# Recognition of an extended strand and a helical patch on a Coccomyxa thiol reductase

The surface covered by the binder had two main parts. One was an extended strand near the N-terminus of the target, the gamma-interferon-inducible lysosomal thiol reductase of Coccomyxa. The other, toward the C-terminus, was a helix with neighboring loops, where nonpolar side chains lay among charged ones.

Target sequence: MTGLFITAALYWHAEARSEHPALRTGVQDSAAAAVKVTFIGESLCPDCAAFTADVLDPIYSSDLKEFVDLDYVGWGNAKNNSGTIECQHGRRECKLNKALNCAQHKSRNQEDFFIFLLCLEKTAFSSTDDEVLETCSSHAKLDEKSLRQCMDGKLGEELEVKANLATPAHQYVPWILVDGVPLAADCGNLATYVCLAYKGKKPQLCSEPQPFHVCPGAPSTPRAGLKSGSASR

Starting minibinder, 83 residues: DKSKRLLVIATKVGKKLVLIFIDLDTGDTKTVTLKHDGDVRSMSPAPSGNLLIVQVDTKNKEAFLYEIDADGKVLEEYRMIEQ

A model of the two together, with the target as the first chain:
């Protein structure tokens, strides 16, 4: 009994590469480049908070953290209407997005930035801006005065412009890319995608099955290009 | 080197996921049957130029991420478990 149903189709150019064999002899086990993970997000998006806590935090609590190069882009579904920036969740989101962009720029390393990101995403809904900035900078060992100077100055404005320019077409937030490839509704499976994308010796975690998660905020049905931001709360 | 223009059709035959690779310049086809049960959830190009496929088996609460080259060879396979 055969049932032949077309479930999906993909068209793309497959480039034939002219390759010489890589020399393997004499090469020490050097780390390959960490996998670039781009997080197009928003400071006041509940689904971004869920992604940070449920998908990213387990990665940073595991051996996989050494294999991720996180690039947070705090623009999300903001719009630049003729020089006026309008954030999906209001002016407070614009301010806190700048705090995230500034914290990424100012942190000693990405692990400290992640601590700030997780803290802000978890506390912003129940705390004032001053409380969030004070608490989360303290947890992340980030100088609060330096953070506020960035947020309130030219650097913060430059980082906001950079975040806008770095934001690709997307259908909702959180929008996650691994080495430039959008995960779309598969964003909950980030750990498995990092394992696949990493080209060096993989950590033991990659030889074990990982959880299969639904991406927070993604539609439950297969997608045709929908309006930007419609899946975020 | 030349680039190939490929169309990949994912189709389910019984419980198995079957991929049909069609070279749009020559009309040549190649068929690959993936070894696990389940239907395609997503297909996307990888930065490498290879094909990424997520297959989900809702009955057994598992999923698989495959990287597959232009010749239909499975290069990597990762199992995921529904929590």
């Amino acid at each position: 009994m055969t049932g032949l149903f077309i479930t999906a189709a993909l068209y793309w150019h497959a480039e034939a590469r002219s390759e010489h064999p890589a020399l393997r002899t004499g090469v020490q086990d050097s780390a390959a480049a960490a996998v670039k993970v781009t997080f197009i997000g928003e400071s006041l998006c509940p689904d971004c908070a869920a992604f940070t806590a449920d998908v990213l935090d387990p990665i940073y609590s595991s051996d996989l953290k050494e294999f991720v190069d996180l690039d947070y882009v705090g623009w999300g579904n903001a719009k630049n209407n003729s020089g006026t920036i309008e954030c999906q969740h209001g002016r407070r989101e614009c301010k806190l997005n700048k705090a995230l962009n500034c914290a990424q720029h100012k942190s000693r390393n990405q692990e400290d930035f992640f601590i700030f990101l997780l803290c802000l995403e978890k506390t912003a809904f129940s705390s004032t801006d001053d409380e969030v900035l004070e608490t989360c900078s303290s947890h992340a060992k980030l100088d609060e005065k330096s953070l506020r100077q960035c947020m309130d100055g030219k650097l913060g404005e430059e980082l906001e412009v950079k975040a806008n320019l770095a934001t690709p077409a997307h259908q909702y937030v959180p929008w996650i890319l691994v080495d430039g490839v959008p995960l779309a509704a598969d964003c909950g499976n980030l750990a498995t995608y990092v394992c696949l994308a990493y080209k060096g010796k993989k950590p033991q975690l990659c030889s074990e099955p990982q959880p299969f998660h639904v991406c927070p905020g993604a539609p439950s049905t297969p997608r045709a290009g929908l309006k930007s931001g419609s899946a975020s709360r | 080197d030349k680039s190939k223009r490929l169309l990949v059709i994912a189709t389910k035959v019984g419980k198995k996921l079957v991929l049909i690779f069609i070279d749009l310049d020559t009309g040549d086809t190649k068929t690959v049957t993936l070894k696990h049960d389940g239907d395609v959830r997503s297909m996307s190009p990888a930065p490498s130029g290879n094909l990424l496929i997520v297959q989900v088996d809702t009955k057994n609460k598992e999923a698989f991420l495959y990287e597959i080259d232009a010749d239909g060879k499975v290069l990597e396979e990762y199992r995921m478990i529904e929590q």

All structures and outcomes were computed rather than measured, so each statement about binding is a prediction drawn from a modelled interface.

The binder's first strand paired with the target's strand, while its fourth through seventh strands reached the helix and loops. A script chose the mutations, which always refer to binder positions. Each candidate was made from, and compared with, the working design, meaning the best design up to that point.

## The paired strands and their surroundings

The first candidate, L7F/T11M/L65F, ranked far lower than the start. Binder Leu7 had rested on target Tyr11, binder Thr11 on target Leu4, and binder Leu65 against Thr192, Tyr193 and Leu196 of the target helix. Larger side chains may have crowded these sites, but the candidate gave no reliable complex in which to check.

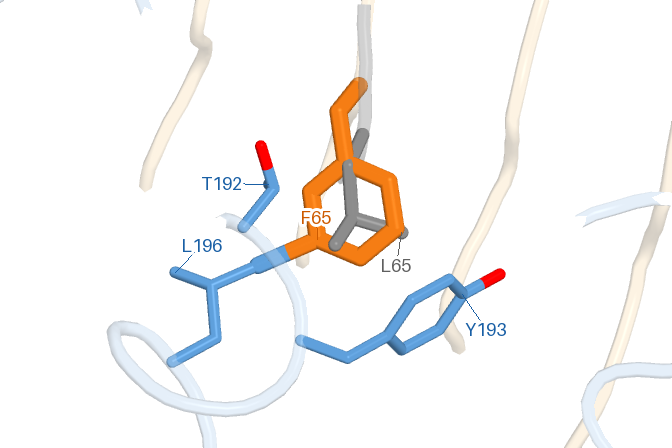
L65F is shown with target Thr192, Tyr193 and Leu196, with the old side chain gray, the new one orange and target residues blue. Here and below, any dashes link polar atoms that lie close in one sampled model; the text counts only contacts that most of the models share.

V13P left predicted binding about the same and was not kept. Binder Val13 had touched target Thr2, whereas proline only grazed target Phe5. Farther along the pairing, backbone hydrogen bonds were rearranged, and the one to target Trp12 was lost. Proline often disrupts a strand, so its position at the end of the pairing probably made it tolerable.

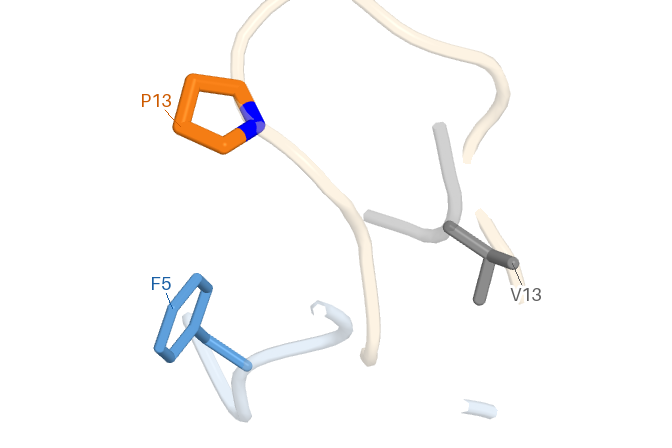
V13P is shown near target Phe5, with the old binder laid onto the new pose.

With A10G/V13M/S42M, the modelled interaction got weaker. Binder Gly10 preserved the backbone pairing with target Thr7 and Ala8, and binder Met13 made little contact. At position 42, a hydrogen bond to target Asp186 gave way to packing on target Tyr193. The lost polar contact or glycine's flexibility could have been responsible.

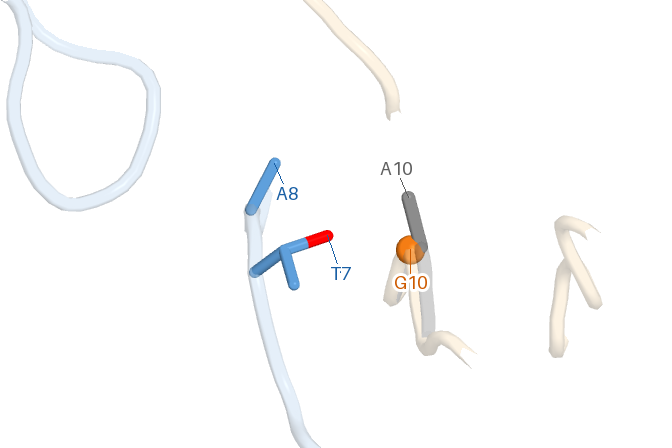
A10G is shown beside target Thr7 and Ala8.

I9V/V13L/R41E was strongly disfavored by the calculation. Binder Val9 still met target Ile6, and binder Leu13 lay on target Gly3 and Leu4. Binder Arg41 had formed a salt bridge with target Asp186, hydrogen-bonded to the backbone of target Ala185 and leaned on target Phe212. Glutamate gave these up and paired with target Arg223. Placing a negative charge near the target's aspartate was a plausible cause of the decline.

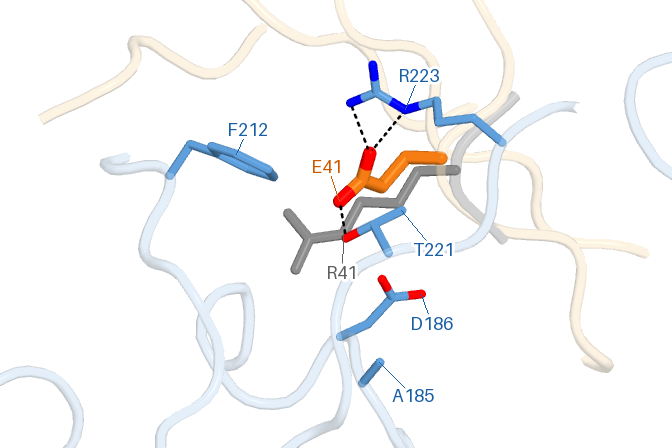
R41E is shown with target Ala185, Asp186, Phe212, Thr221 and Arg223.

## The helix and its neighboring loops

D39N/P45A/Y78H was predicted to bind more tightly and became the working design. Binder Asn39 lost the aspartate's contacts with target Thr7, and binder Ala45 lacked the proline's packing on target Leu10 and Trp12. Binder His78 stayed against target Thr192, Cys195 and Leu196 and also lay on target Lys202, but without the tyrosine's hydrogen bonds. These changes were mostly losses and did not explain the improvement.

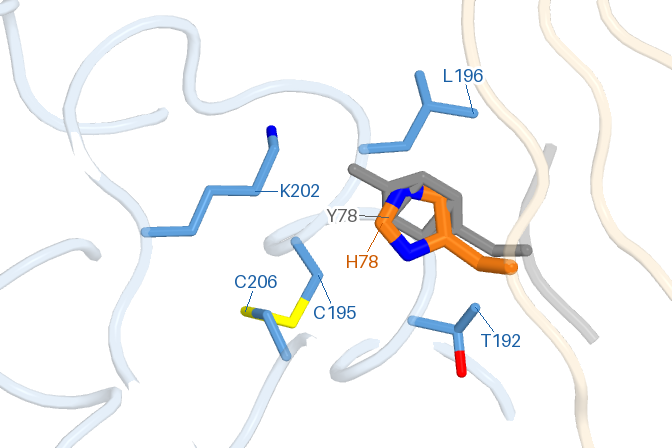
Y78H is shown among target Thr192, Cys195, Leu196, Lys202 and Cys206.

Predicted binding was much weaker for K2R/L65R/E67M, which could not be placed dependably on the target. Binder Lys2 had made only a marginal contact. Binder Leu65 and Glu67, however, had both covered target Leu196, and the glutamate had formed a salt bridge with target Lys199. Adding a charge to a largely nonpolar contact while removing a matched charge beside it probably suited the helix poorly.

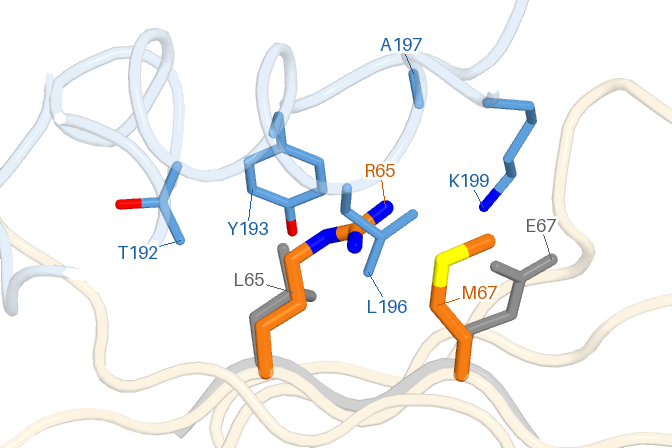
L65R/E67M is shown with target Thr192, Tyr193, Leu196, Ala197 and Lys199, with the variant laid onto the earlier design's pose.

The single mutation V54L strengthened the modelled interaction and was carried forward. Valine, in the binder's fifth strand, had scarcely reached target Asp186, Tyr193 and Phe212. Leucine packed against that aspartate and phenylalanine, suggesting that its extra length filled a gap without adding charge. Elsewhere, binder Met80 gained contact with target Gln210, and binder Pro47 left target Val181.

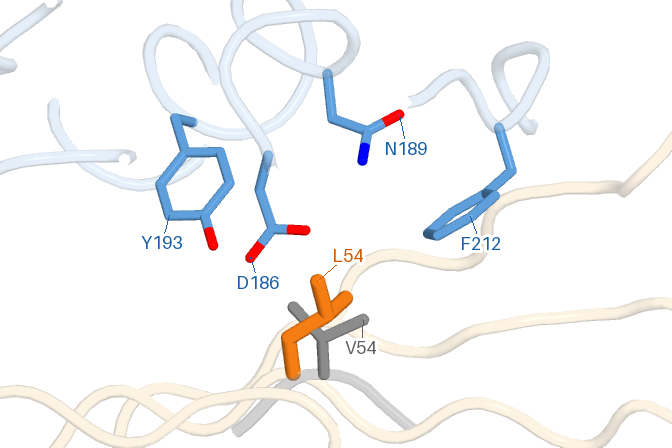
V54L is shown with target Asp186, Asn189, Tyr193 and Phe212.

L65I/H78V/I81T ranked far lower, and its binding geometry was uncertain. In the working design, binder Leu65 and His78 had covered the target helix, while binder Ile81 had rested on target Pro209 and paired with the backbone of target Gln210 and Phe212. All the replacements branched close to the backbone, and their altered shape or shorter reach may have loosened this packing.

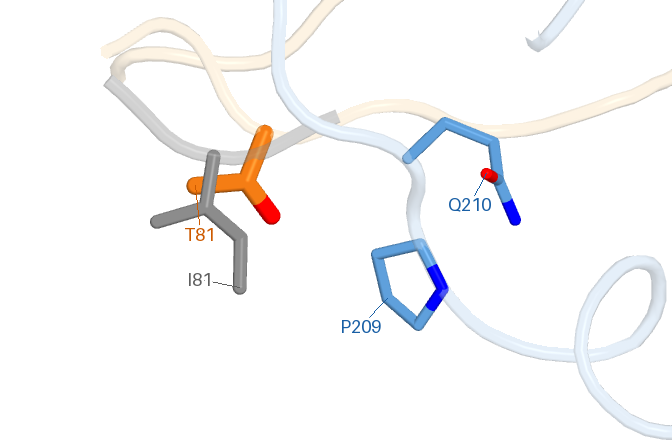
I81T is shown beside target Pro209 and Gln210.

For K4R/T11S/I81E, the ranking hardly moved, and the working design stood. Binder Arg4 gained a backbone hydrogen bond with target Ala14, and binder Ser11 bonded to the backbone of target Phe5. Binder Glu81 retained the isoleucine's packing and backbone pairing. Position 81 therefore seemed to depend more on its main chain than on a hydrophobic side chain.

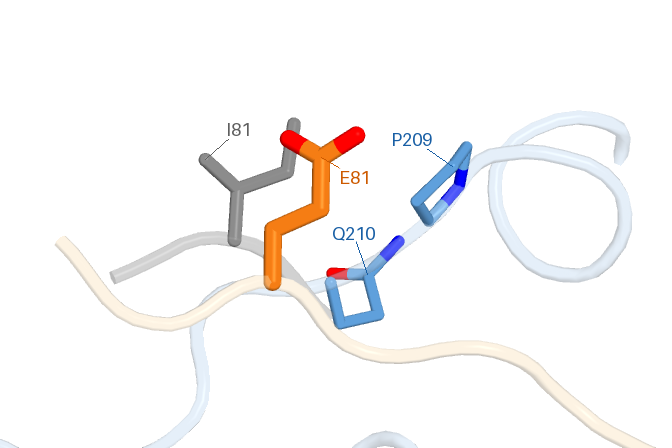
I81E is shown beside target Pro209 and Gln210.

The calculation heavily disfavored L54R/I81M/Q83H. Binder Arg54 formed a salt bridge with target Asp186, but binder Arg41 lost its own bridge to that residue. Target Phe212 lost its packing with binder Val56 and Ala63 and its backbone bond to position 81, and binder His83 only brushed it. The new arginine may have competed for an acid that already had a partner and disturbed the adjacent nonpolar cluster.

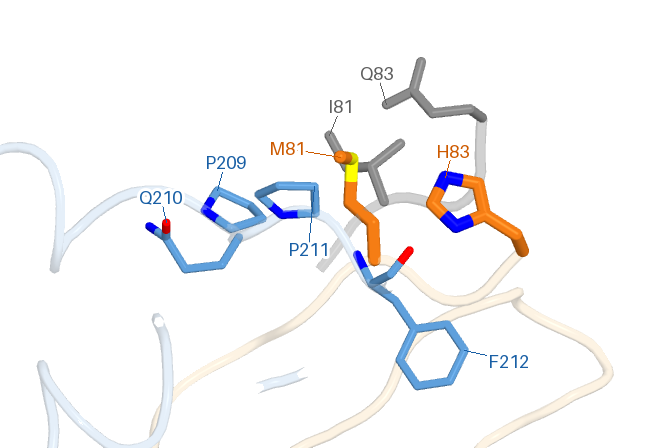
I81M/Q83H is shown with target Pro209, Gln210, Pro211 and Phe212.

## Around target Trp12 and Phe212

V8A/T29I/E82I ranked higher and became the working design. Binder Val8 had been only loosely in touch with the target strand, whereas alanine made a backbone hydrogen bond with target Leu10 and packed against target Trp12. Nearby, binder Ala10 and Thr11 also gained contacts. Binder Ile82 lay on target Phe212 as the glutamate had, and position 29 still had no lasting contact. Closer strand pairing or a less polar neighbor for the phenylalanine could have helped, though neither was tested alone.

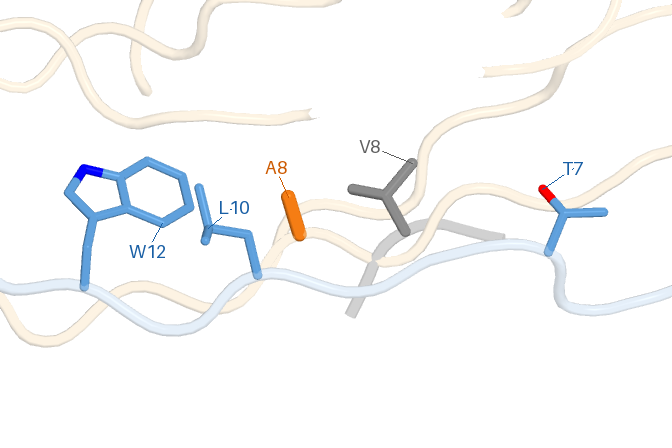
V8A is shown with target Thr7, Leu10 and Trp12.

R41F/A45Y/L52Q was predicted to bind much more weakly. Binder Phe41 touched target Ala185 and Asp186 but could not replace the arginine's salt bridge. Position 45 moved from target Trp12 to target Ala9, Leu10 and Tyr11, while binder Gln52 remained on target Leu196. The whole binder shifted and lost backbone bonds to target Trp12 and Ala14, perhaps because the bulky tyrosine interfered with the pairing.

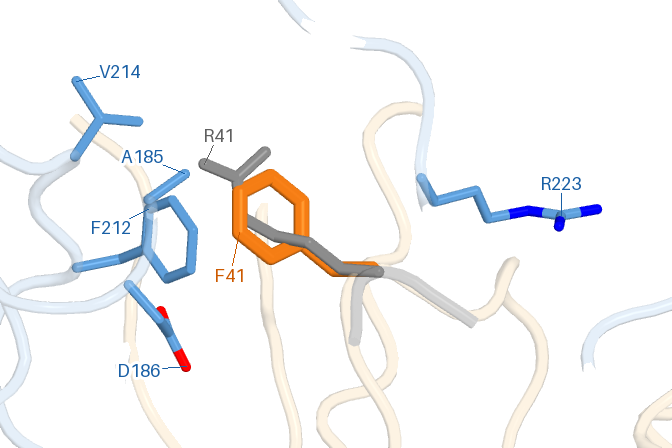
R41F is shown with target Ala185, Asp186, Phe212, Val214 and Arg223.

## The binder's N-terminal edge

S3N made no appreciable difference to predicted binding and was set aside. Asparagine packed against target Glu15, which serine had only skimmed, while binder Thr11 lost its packing on target Phe5. An added contact at this edge appeared to matter little.

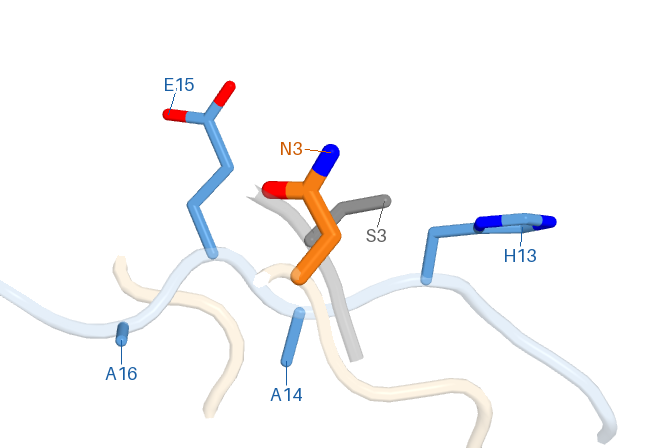
S3N is shown alongside target His13, Ala14, Glu15 and Ala16.

K2T ranked about level with the working design and was not adopted. The backbone hydrogen bond from binder Lys2 to target Ala16 gave way to glancing contacts, consistent with a chain end that could fray at little cost.

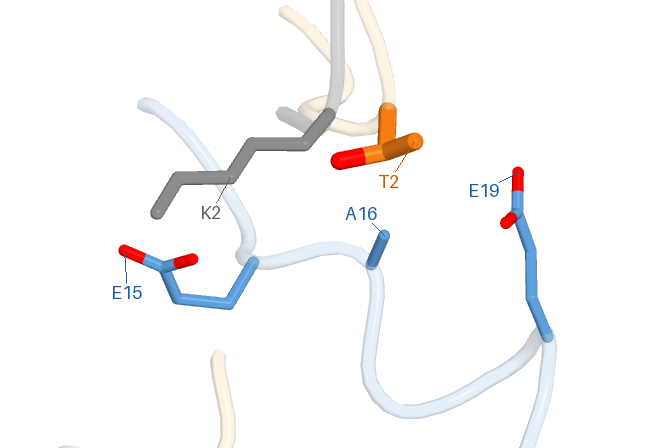
K2T is shown near target Glu15, Ala16 and Glu19.

## Across the strand and helix contacts

After R5Q/L51V/R79Q, the modelled interaction was essentially unchanged, and the working design was retained. Binder Gln5 stayed on target His13 and added a hydrogen bond to target Tyr11. Binder Val51 touched target Leu10 as well as Trp12, and binder Gln79 kept its backbone bond while meeting target Pro209. The additional contacts brought no evident benefit.

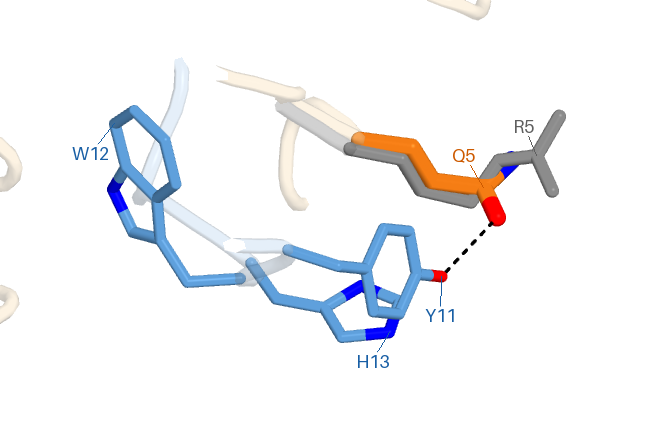
R5Q is shown with target Tyr11, Trp12 and His13.

A8P/E67D/M80G made predicted binding far weaker and yielded no trustworthy arrangement of the chains. Binder Ala8 had paired with target Leu10 in mid-strand, where proline's lack of an amide hydrogen could be disruptive. Aspartate may have been too short to preserve the bridge from binder Glu67 to target Lys199. Glycine removed the binder Met80 side chain, which had spanned target Asn189, Thr192, Gln210 and Phe212. Any of these changes could have contributed.

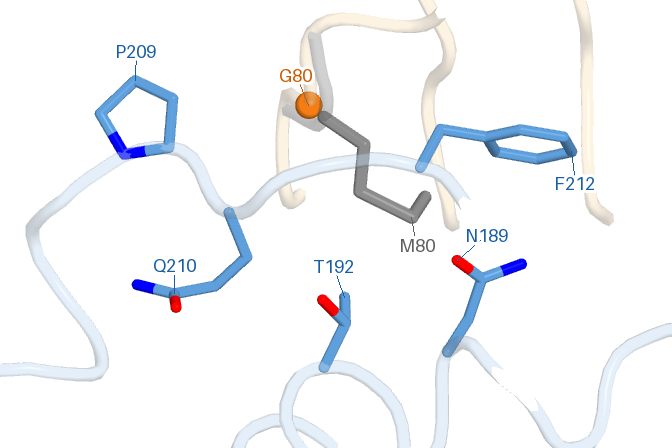
M80G is shown with target Asn189, Thr192, Pro209, Gln210 and Phe212, with the variant laid onto the earlier design's pose.

T11I/G49K/L65R ranked far lower, with no well-defined complex to inspect. Binder Thr11 had lain against target Leu4, Phe5 and Ile6, and the backbone of binder Gly49 had hydrogen-bonded to target Trp12. Lysine might have resisted a backbone shape accessible to glycine. Arginine at position 65 again offered a charge to a largely nonpolar patch, although its share of the loss could not be separated.

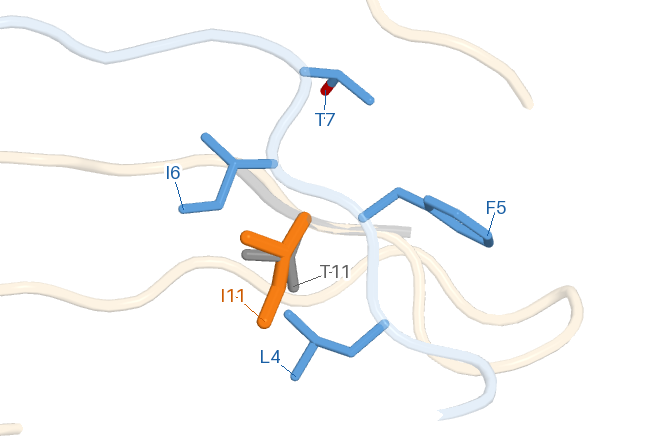
T11I is shown with target Leu4, Phe5, Ile6 and Thr7, with the variant laid onto the earlier design's pose.

## The interface as a whole

The best design carried V8A/T29I/D39N/P45A/V54L/Y78H/E82I. It ranked far higher than the start, and its interface was predicted with confidence.

Final sequence: DKSKRLLAIATKVGKKLVLIFIDLDTGDIKTVTLKHDGNVRSMSAAPSGNLLILQVDTKNKEAFLYEIDADGKVLEEHRMIIQ

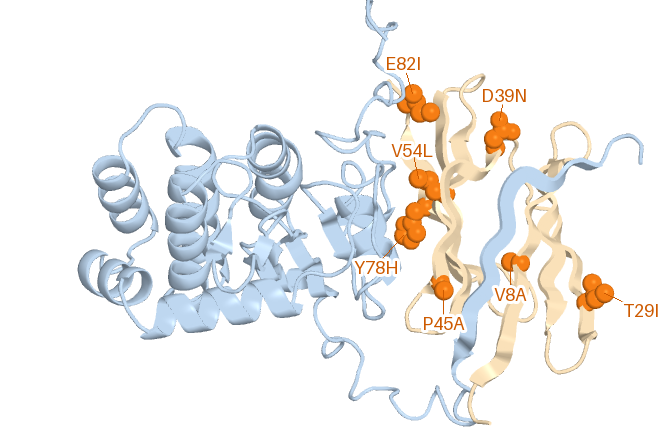
The whole final complex is shown with the target pale blue, the binder pale orange and side chains that differ from the start as orange spheres.

Along the target's N-terminal strand, the predictions favored backbone pairing through binder positions 4 to 12, with binder Leu6, Ala8, Ala45 and Leu51 gathered around target Trp12. Small side chains at positions 8 and 45 belonged to higher-ranking candidates, though always with other mutations. The ends of the pairing, at binder positions 2, 3 and 13, tolerated single substitutions.

On the helix, the favored arrangement placed binder Leu52, Leu65 and His78 against target Leu196, with binder Glu67 and Glu76 answering the charges of target Lys199 and Lys202. At the loops, it paired binder Arg41 with target Asp186 and surrounded target Phe212 with nonpolar binder residues: Leu54, Val56, Ala63, Met80 and Ile82. Leucine in place of valine at position 54 was the only gain traced to a single mutation.

The calculation disfavored every candidate that replaced binder Leu65, Arg41 or Glu67, as well as those with arginine at position 54, proline at 8, tyrosine at 45 or glycine at 80. These cautions were inferences from combined mutations. Taken together, the predictions favored an uninterrupted pairing strand, uncharged side chains of fitting length over the nonpolar patches, and complementary charges at their rim.